# Reading a Helical Binder Against a MarR-Family Regulator

The surface covered here is a broad patch of helices with short loops beside them. One part is rich in proline and histidine, another carries several positively charged side chains, and a third offers greasy residues with polar ones at the edge. It belongs to a DNA-binding MarR family transcriptional regulator from Micrococcales. The binder is a 67-residue minibinder that lays two helices across this patch.

Every structure and every effect described below is computed by a model that judges the predicted interface; nothing has been measured in a laboratory.

Target sequence: MPDPSPEPRFDPLIHAPHRLRISAMLSQAGGIEFSEIQRRTGLSKSALSKHLGQLAEAGYARQAPFLRAGRSRLLVSLTETGREAYTGHVAALEKILAASRDERGST

Starting design: SNNSASEEQKAFFKLWKELNNILIASLDRQIKKGPSDEDKKKLKEEKKALKKDFKKYVKEFKEDMKE

Structure prediction before any mutation:
Amino acid sequence: MPDPSPEPRFDPLIHAPHRLRISAMLSQAGGIEFSEIQRRTGLSKSALSKHLGQLAEAGYARQAPFLRAGRSRLLVSLTETGREAYTGHVAALEKILAASRDERGST
Amino acid sequence: SNNSASEEQKAFFKLWKELNNILIASLDRQIKKGPSDEDKKKLKEEKKALKKDFKKYVKEFKEDMKE
């Protein structure tokens, strides 16, 4: 594992509004069902599949089938690389936002 | 209700737009502070990418919502 402290690194793939929201949701959990992400985001199945596909192509997310209550479902999660990319992206945003807040306090 | 999810998505998008405005303004201030040529180039590239991506993602958001 690399250094646990996040290095700020702005990630334009993650920054897209739907992907940013999806990544934030996934960062809070070990995995979320596809249908739950769809319900919370309001995205159609095709639109959500597109965004998750783009994250998966970058190596940031994965979907895995699992059985719950006799039904096949899809669990979506961030990969280790995706979690690091999200954390680095948030750090980059925080760094820029901190510079904005310091404008008031600068003499 | 189904309106609640749509309203939350629209509220998030409004905040996302506000975030981008704040990011661009912060980058502009950093550029004006006269950093090294290398740092200025990186900041200008970042700003350019944010503005280009903003237009693209606004269009994508509307198409994804079909509204």
């Amino acid at each position: 594992m690399p250094d646990p402290s996040p290095e700020p690194r702005f990630d334009p793939l993650i920054h897209a509004p739907h992907r940013l929201r999806i990544s934030a949701m996934l960062s809070q959990a070990g995995g979320i069902e596809f249908s739950e992400i769809q319900r919370r985001t309001g995205l159609s199945k095709s639109a959500l599949s597109k965004h998750l596909g783009q994250l998966a192509e970058a190596g940031y997310a994965r979907q895995a089938p699992f059985l719950r209550a006799g039904r096949s479902r899809l669990l979506v999660s961030l990969t280790e690389t995706g979690r690091e990319a999200y954390t680095g992206h948030v750090a980059a945003l925080e760094k820029i936002l901190a510079a904005s807040r310091d404008e008031r306090g600068s003499t | 209700s189904n309106n609640s999810a749509s309203e939350e998505q629209k509220a998030f998008f409004k905040l996302w737009k506000e975030l981008n405005n704040i990011l661009i303004a912060s980058l502009d201030r950093q550029i004006k502070k006269g950093p090294s040529d290398e740092d200025k180039k990186k900041l200008k590239e970042e700003k350019k990418a944010l503005k280009k991506d903003f237009k693209k993602y606004v269009k994508e958001f509307k198409e994804d919502m079909k509204e």

The starting design is the first current lead. Each design changes the current lead, and its mutations carry forward only if it replaces that lead.

## 1. Glu46→Asp/Glu60→Asp

Glu46→Asp/Glu60→Asp is worth a look, because it is predicted to leave binding to the target about where it was. The starting design remains the current lead. Both positions are on the binder's second helix. Residue 46 has no steady target contact before or after. Glu60 forms a salt bridge, a pairing of opposite charges, with target Lys50 and also packs against His51; Asp60 holds neither. Asp has the same charge on a shorter side chain, which may explain the lost reach. Elsewhere, binder Arg29 loses Glu103, while Leu23 and Leu27 gain contacts with Leu97 and Ile96.

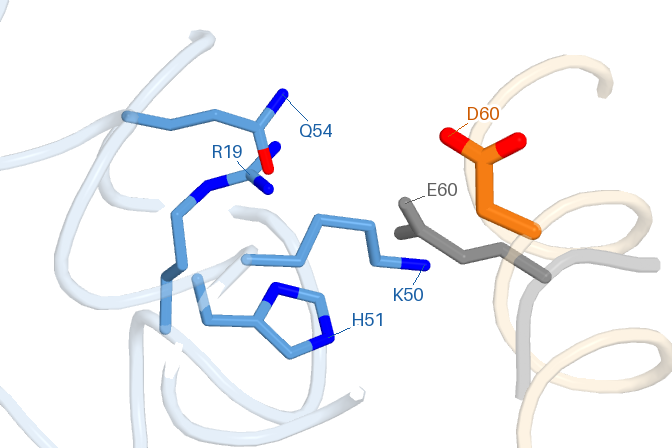
Glu60→Asp beside target residues Arg19, Lys50, His51 and Gln54, with the old side chain in gray, the new one in orange and the target's residues in blue. Throughout, dashed lines are the polar contacts of just the one model drawn; only those that persist from model to model count as bonds in the text.

## 2. Glu60→Met

From what the model says, Glu60→Met likely diminishes binding, so the current lead is unchanged. This mutation tests the same second-helix position alone. Met60 still packs against target His51, but the salt bridge with Lys50 is gone. Met carries no charge, so it probably cannot replace what Glu offers a positively charged neighbor. At the far end of the interface, binder Arg29 also loses its contacts with target Glu103.

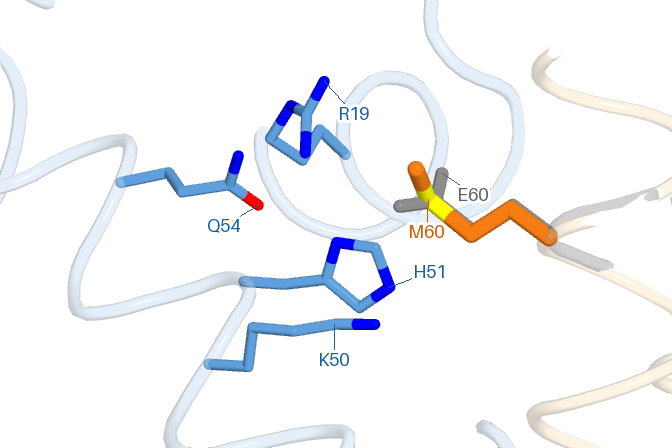
Glu60→Met beside target residues Arg19, Lys50, His51 and Gln54.

## 3. Leu23→Pro

The Leu23→Pro variant is built from the current lead. Toward the target, it is predicted to be the weaker binder, and the lead stays in place. Leu23 sits on the first helix and packs against target Ile96. Pro23 makes only marginal contact with Ile96 and Phe10, although binder Tyr57 gains packing on His15. Proline fits poorly inside a helix, so the mutation may disturb the helix as well as shrink a greasy contact.

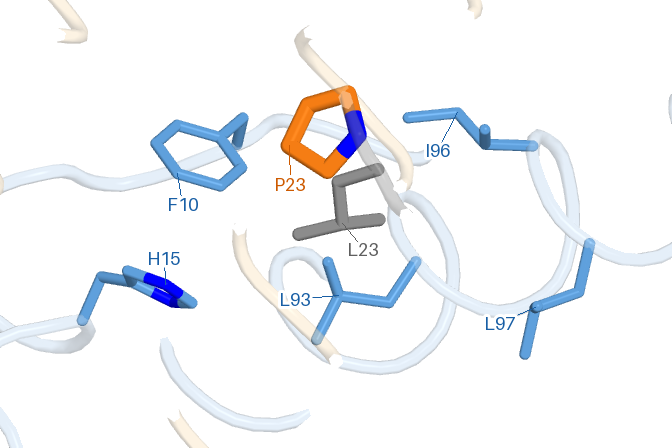
Leu23→Pro beside target residues Phe10, His15, Leu93, Ile96 and Leu97.

## 4. Phe12→Leu/Glu60→Arg

Phe12→Leu/Glu60→Arg is worth a look, because it is predicted to impair binding to the target severely. The current lead holds. Phe12, on the first helix, packs against target Pro17 and Arg21; Glu60 pairs with Lys50 and packs on His51. The model cannot place the new complex reliably, so there are no new contacts to read. Arg60 would put positive charge near positive Lys50, a likely source of repulsion, but the pair does not show how much each mutation costs.

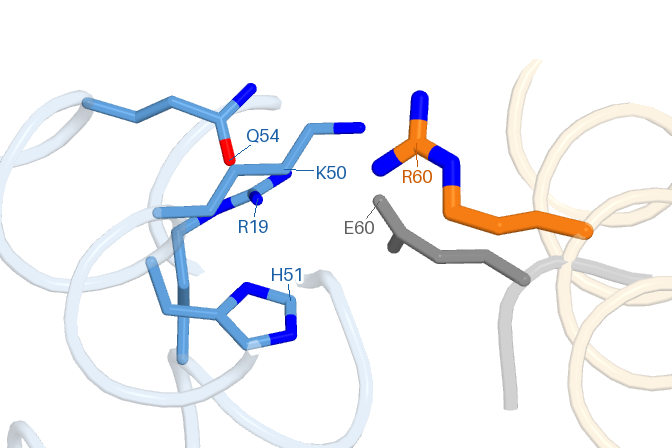
Glu60→Arg beside target residues Arg19, Lys50, His51 and Gln54.

## 5. Glu8→Arg/Phe61→Glu

From what the model says, Glu8→Arg/Phe61→Glu likely has no real effect on binding, and the current lead is kept. On the first helix, Glu8 forms a salt bridge with target Arg21; Arg8 instead hydrogen-bonds to the backbone of Arg39. On the second, Phe61 packs against His18, and Glu61 keeps that packing while adding a hydrogen bond. Binder Glu60 loses its salt bridge with Lys50, but Ala5, Gln9 and Leu23 gain packing. New contacts may offset the lost ones.

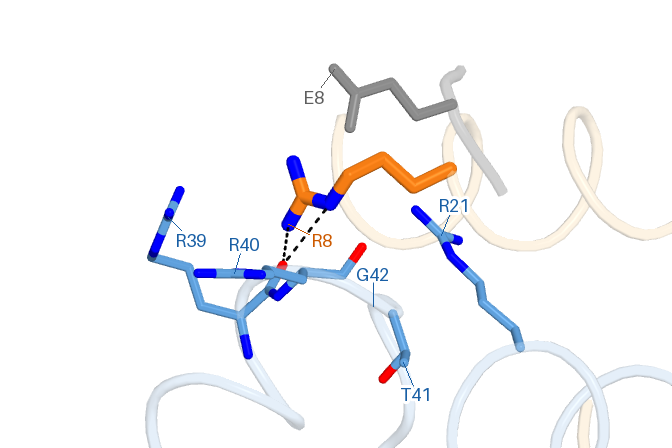
Glu8→Arg beside target residues Arg21, Arg39, Arg40, Thr41 and Gly42.

## 6. Phe13→Arg/Ser26→Gln

The Phe13→Arg/Ser26→Gln variant is built from the current lead. Toward the target, it is predicted to be the weaker binder, so neither mutation is carried forward. Both sit on the first helix. Phe13 packs against target Pro17, whereas Arg13 has no steady contact. Ser26 only grazes Ile96, and the longer Gln26 packs against it. Losing a greasy aromatic side chain beside proline may outweigh that gain, though the two effects are not separated.

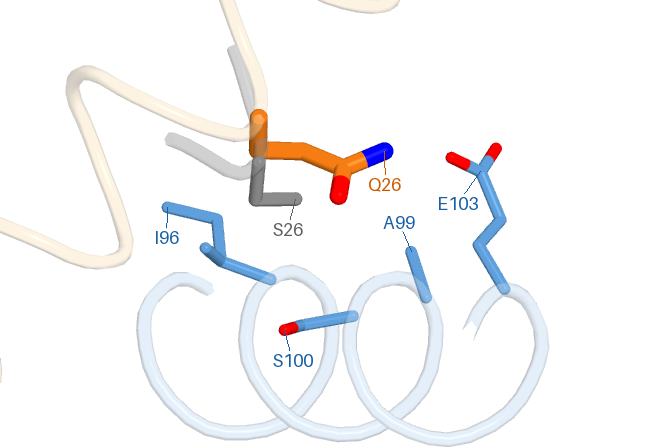
Ser26→Gln beside target residues Ile96, Ala99, Ser100 and Glu103.

## 7. Asn20→Trp

Asn20→Trp is worth a look, because it is predicted to impair binding to the target by a wide margin. The current lead stays. Asn20, on the first helix, hydrogen-bonds to target His15. Trp20 gives up that bond and packs against the same histidine instead. One contact has been exchanged for another, and the exchange alone does not explain so large a predicted loss.

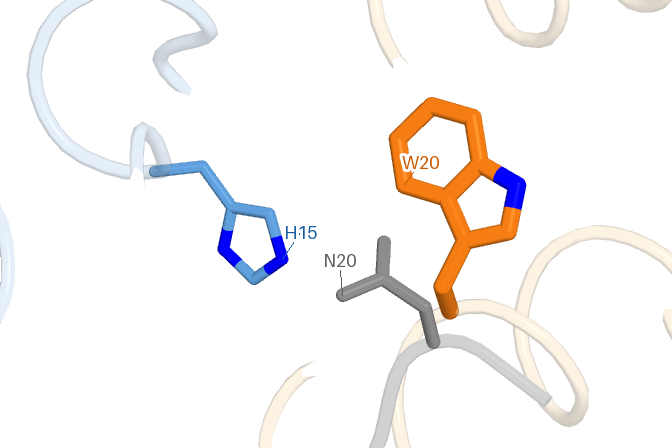
Asn20→Trp beside target residue His15.

## 8. Trp16→Met/Glu46→Leu

From what the model says, Trp16→Met/Glu46→Leu likely diminishes binding greatly, and the current lead is retained. Trp16 is at the middle of the first helix's contact with the target: it packs against His15 and Pro17 and hydrogen-bonds to the backbone of His15. Glu46, on the second helix, has no steady contact to lose. The new complex has no reliable placement. Met is greasy but not aromatic, so it may be a poor stand-in for Trp, although this pair alone cannot settle that.

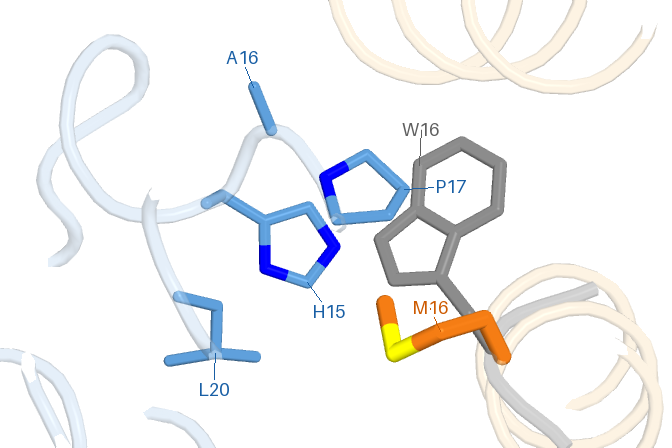
Trp16→Met beside target residues His15, Ala16, Pro17 and Leu20.

## 9. Trp16→Asp

The Trp16→Asp variant is built from the current lead. Toward the target, it is predicted to be a far weaker binder, and the lead does not change. Here position 16 is altered alone. The packing against target His15 and Pro17 and the hydrogen bond to the backbone of His15 have no dependable replacement, because the model again finds no trustworthy placement. Asp is small and charged, so it probably cannot fill the space of a large aromatic side chain.

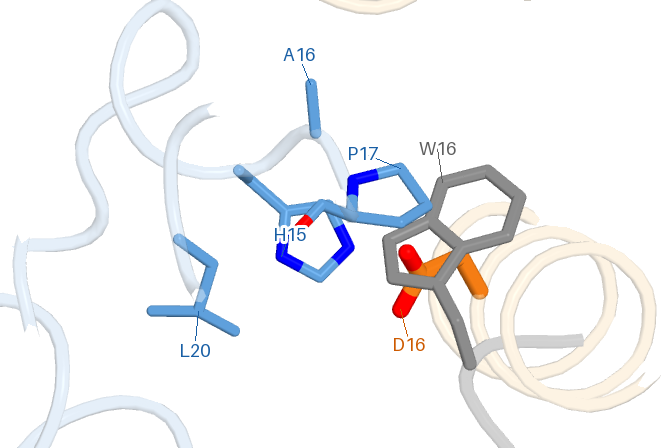
Trp16→Asp beside target residues His15, Ala16, Pro17 and Leu20.

## 10. Phe12→Tyr/Phe61→Asn

Phe12→Tyr/Phe61→Asn is worth a look, because it is predicted not to move binding to the target noticeably. The current lead is unchanged. Tyr12 keeps the packing of Phe12 against target Pro17 and Arg21 and adds hydrogen bonds to the backbone of both. On the second helix, Asn61 trades packing on His18 for a hydrogen bond. Binder Glu60 loses its contacts with Lys50 and His51, which may offset what Tyr12 gains.

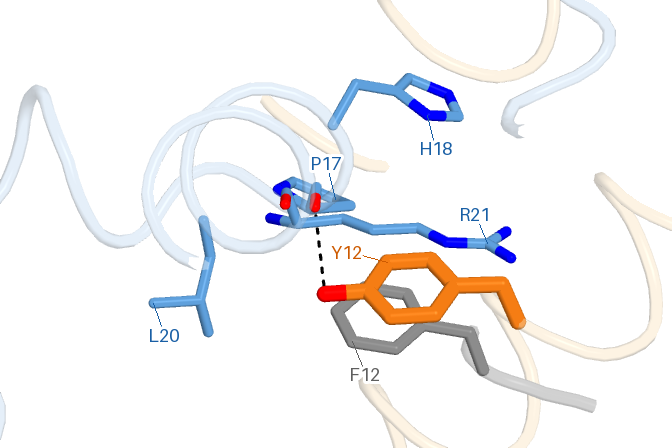
Phe12→Tyr beside target residues Pro17, His18, Leu20 and Arg21.

## 11. Ser26→Tyr

From what the model says, Ser26→Tyr likely enhances binding by a large margin. It becomes the current lead, and Tyr26 is carried forward. Ser26 lies toward the end of the first helix and only grazes target Ile96. Tyr26 packs against both Ile96 and Ala99. A large aromatic side chain probably covers this greasy patch far better than a small polar one, and because the mutation stands alone, the predicted gain belongs to it.

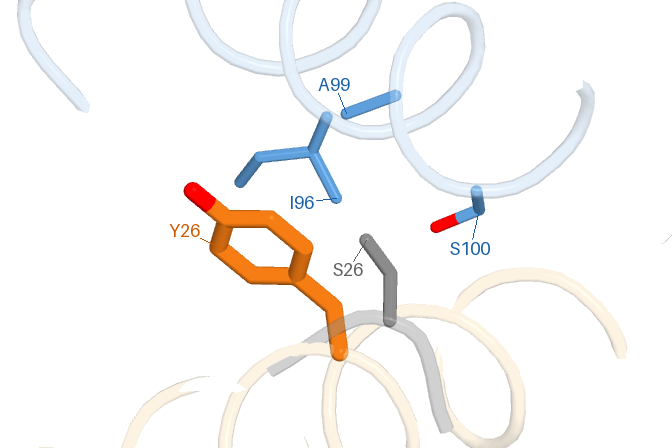
Ser26→Tyr beside target residues Ile96, Ala99 and Ser100.

## 12. Leu50→Phe

The Leu50→Phe variant is built from the current lead. Toward the target, it is predicted to be neither stronger nor weaker to any clear degree, so Leu50 stays. This second-helix residue faces target Phe10 in a loop. In the current lead Leu50 makes only slight contact there, while Phe50 packs against it properly. The added contact does not register as a benefit, perhaps because it is a small part of the whole interface.

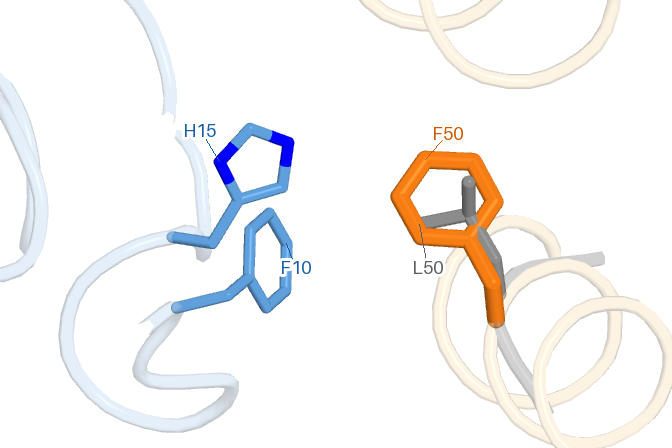
Leu50→Phe beside target residues Phe10 and His15.

## 13. Gln9→Met/Asn20→Tyr

Gln9→Met/Asn20→Tyr is worth a look, because it is predicted to improve binding to the target. It becomes the current lead, carrying both mutations forward. Gln9 hydrogen-bonds to target Arg21 and to the backbone of Thr41, and packs on both residues. Met9 gives up the hydrogen bonds but packs against His18, Arg21 and Thr41. Tyr20 has no steady contact in place of Asn20's bond to His15, yet binder Trp16 now hydrogen-bonds to that histidine. Broader greasy packing by Met9 may help, but the credit cannot be divided.

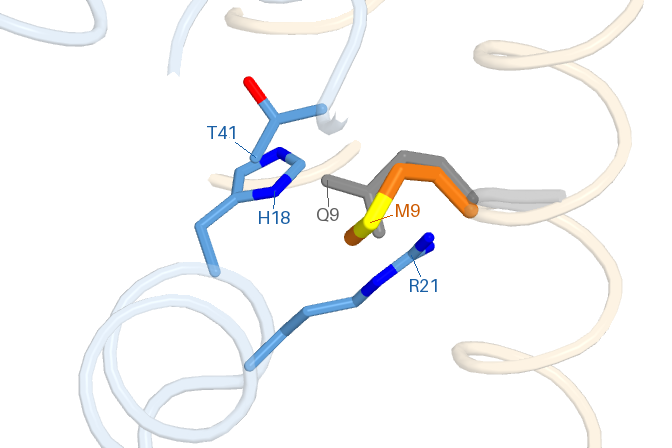
Gln9→Met beside target residues His18, Arg21 and Thr41.

## 14. Glu8→Gln

From what the model says, Glu8→Gln likely has no clear effect on binding, and the current lead keeps Glu8. On the first helix, Glu8 forms a salt bridge with target Arg21. Gln8 is similar in size but uncharged, and it makes only slight contact with that arginine. Losing the charge explains the lost salt bridge, and the flat result suggests that this pairing contributes little by itself.

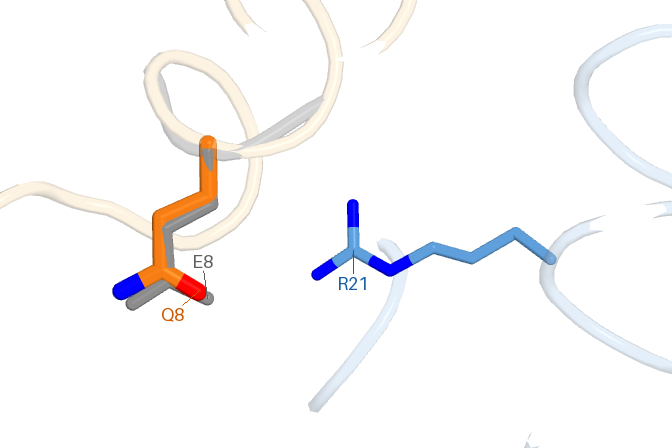
Glu8→Gln beside target residue Arg21.

## 15. Ser6→Lys/Tyr57→Asp

The Ser6→Lys/Tyr57→Asp variant is built from the current lead. Toward the target, it is predicted to be the stronger binder; it becomes the lead, and both mutations are carried forward. Ser6, near the start of the first helix, has no steady contact, whereas Lys6 packs against target Gly42 and hydrogen-bonds to its backbone. On the second helix, Asp57 keeps Tyr57's packing on Ala16 and Pro17 but loses the hydrogen bond to the backbone of Pro12. The longer Lys6 may supply the gain, though the pair leaves this open.

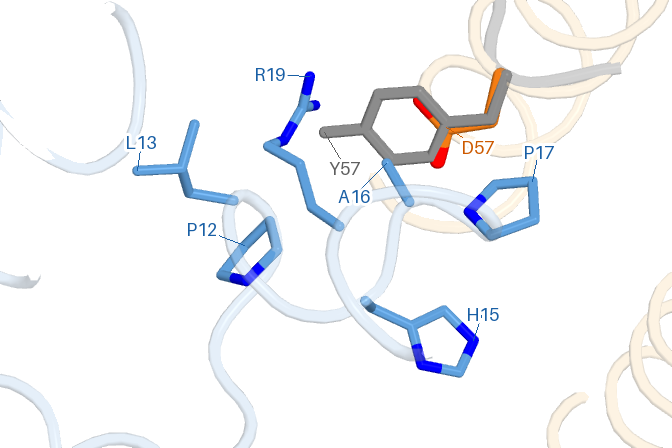
Tyr57→Asp beside target residues Pro12, Leu13, His15, Ala16, Pro17 and Arg19.

## 16. Leu50→Met/Glu60→Gln

Leu50→Met/Glu60→Gln is worth a look, because it is predicted to leave binding to the target much the same. The current lead stands. Met50 packs against target Phe10 just as Leu50 does. Glu60 now forms salt bridges with both Arg19 and Lys50, and uncharged Gln60 loses them, keeping only slight contact with Lys50 and His51. The contacts alone would suggest a cost, and they do not explain why none is predicted.

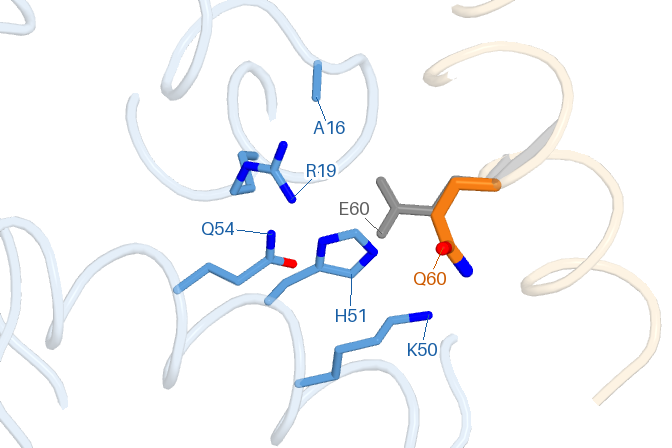
Glu60→Gln beside target residues Ala16, Arg19, Lys50, His51 and Gln54.

## 17. Glu60→Tyr/Asp64→Met

From what the model says, Glu60→Tyr/Asp64→Met likely diminishes binding greatly, so the current lead remains. These residues are one helical turn apart on the second helix. Glu60 pairs with target Arg19 and Lys50; Asp64 also pairs with Lys50 and hydrogen-bonds to His51. Tyr60 keeps packing on His51, and Met64 keeps packing on His18 and Ala47, but every salt bridge from the two positions is gone. Removing both negative charges beside a positive patch is a likely cause.

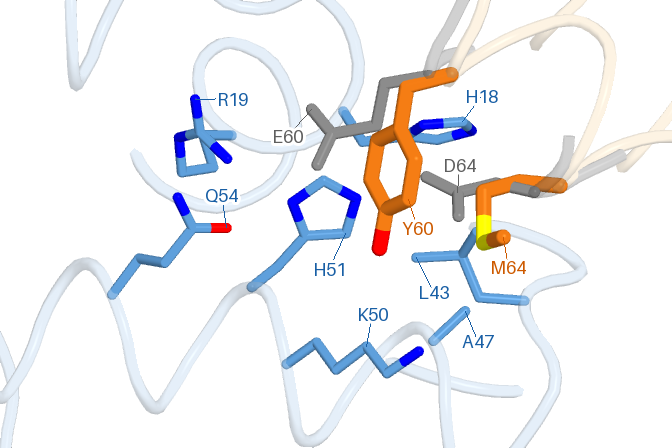
Glu60→Tyr and Asp64→Met beside target residues His18, Arg19, Leu43, Ala47, Lys50, His51 and Gln54.

## 18. Phe12→Trp/Asp64→Trp

The Phe12→Trp/Asp64→Trp variant is built from the current lead. Toward the target, it is predicted to be neither stronger nor weaker by a clear amount, and the lead is kept. Trp12 retains packing on target Pro17, Leu20 and Arg21 and adds a hydrogen bond to the backbone of Pro17. Trp64 packs on His18 and Leu43 but loses Asp64's links to Lys50 and His51. Aromatic contact at position 12 may help to balance that loss.

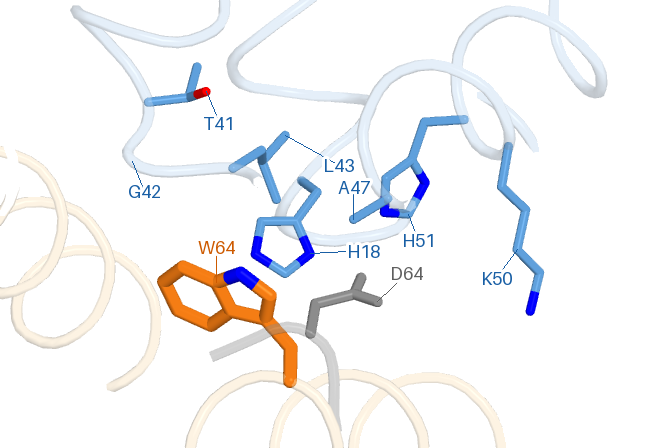
Asp64→Trp beside target residues His18, Thr41, Gly42, Leu43, Ala47, Lys50 and His51.

## The overall best design

The best design is the lead from design 15. It carries Ser6→Lys, Gln9→Met, Asn20→Tyr, Ser26→Tyr and Tyr57→Asp, and is predicted to bind far better than the starting design.

Final design: SNNSAKEEMKAFFKLWKELYNILIAYLDRQIKKGPSDEDKKKLKEEKKALKKDFKKDVKEFKEDMKE

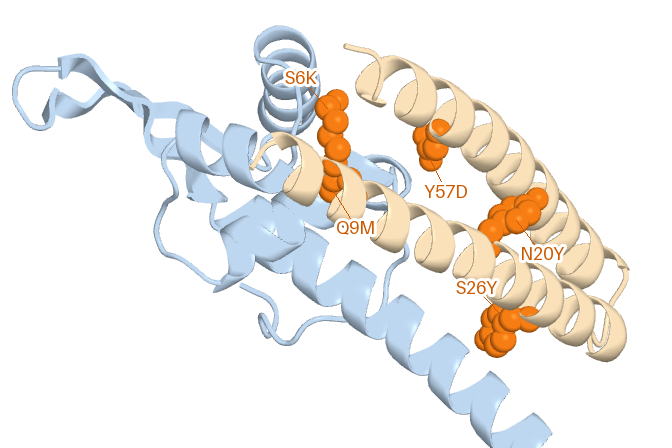
The whole final complex, with the target in pale blue, the binder in pale orange and the side chains that differ from the start as orange spheres.

## What this target wants from a binder

The predictions favor a first helix with large, greasy side chains facing the target. Trp16 is the clearest requirement: its replacement by Asp alone is heavily penalized, and the Met pair agrees. Position 12 appears to accept Phe, Tyr or Trp against Pro17 and Arg21, while the failed Leu pair hints that an aromatic ring matters. Phe13 is probably best left greasy, though Arg was tried there only alongside another mutation. Position 23 should avoid proline.

Position 26 offers the best-isolated gain: a large aromatic Tyr over Ile96 and Ala99. Met9 with Tyr20, and Lys6 with Asp57, are favored as pairs, without proof of which partner helps. Trp at position 20 is predicted to be harmful, at least in the starting design.

On the second helix, the patch around Arg19 and Lys50 favors negative charge. Met at position 60 is predicted to weaken binding, and the pair containing Arg60 fares much worse. Asp or Gln there is tolerated within pairs, as is Trp64, so one weakened charge may be bearable; losing both acids together looks costly. Positions 8, 50 and 61 seem more forgiving and are less promising places to seek large gains.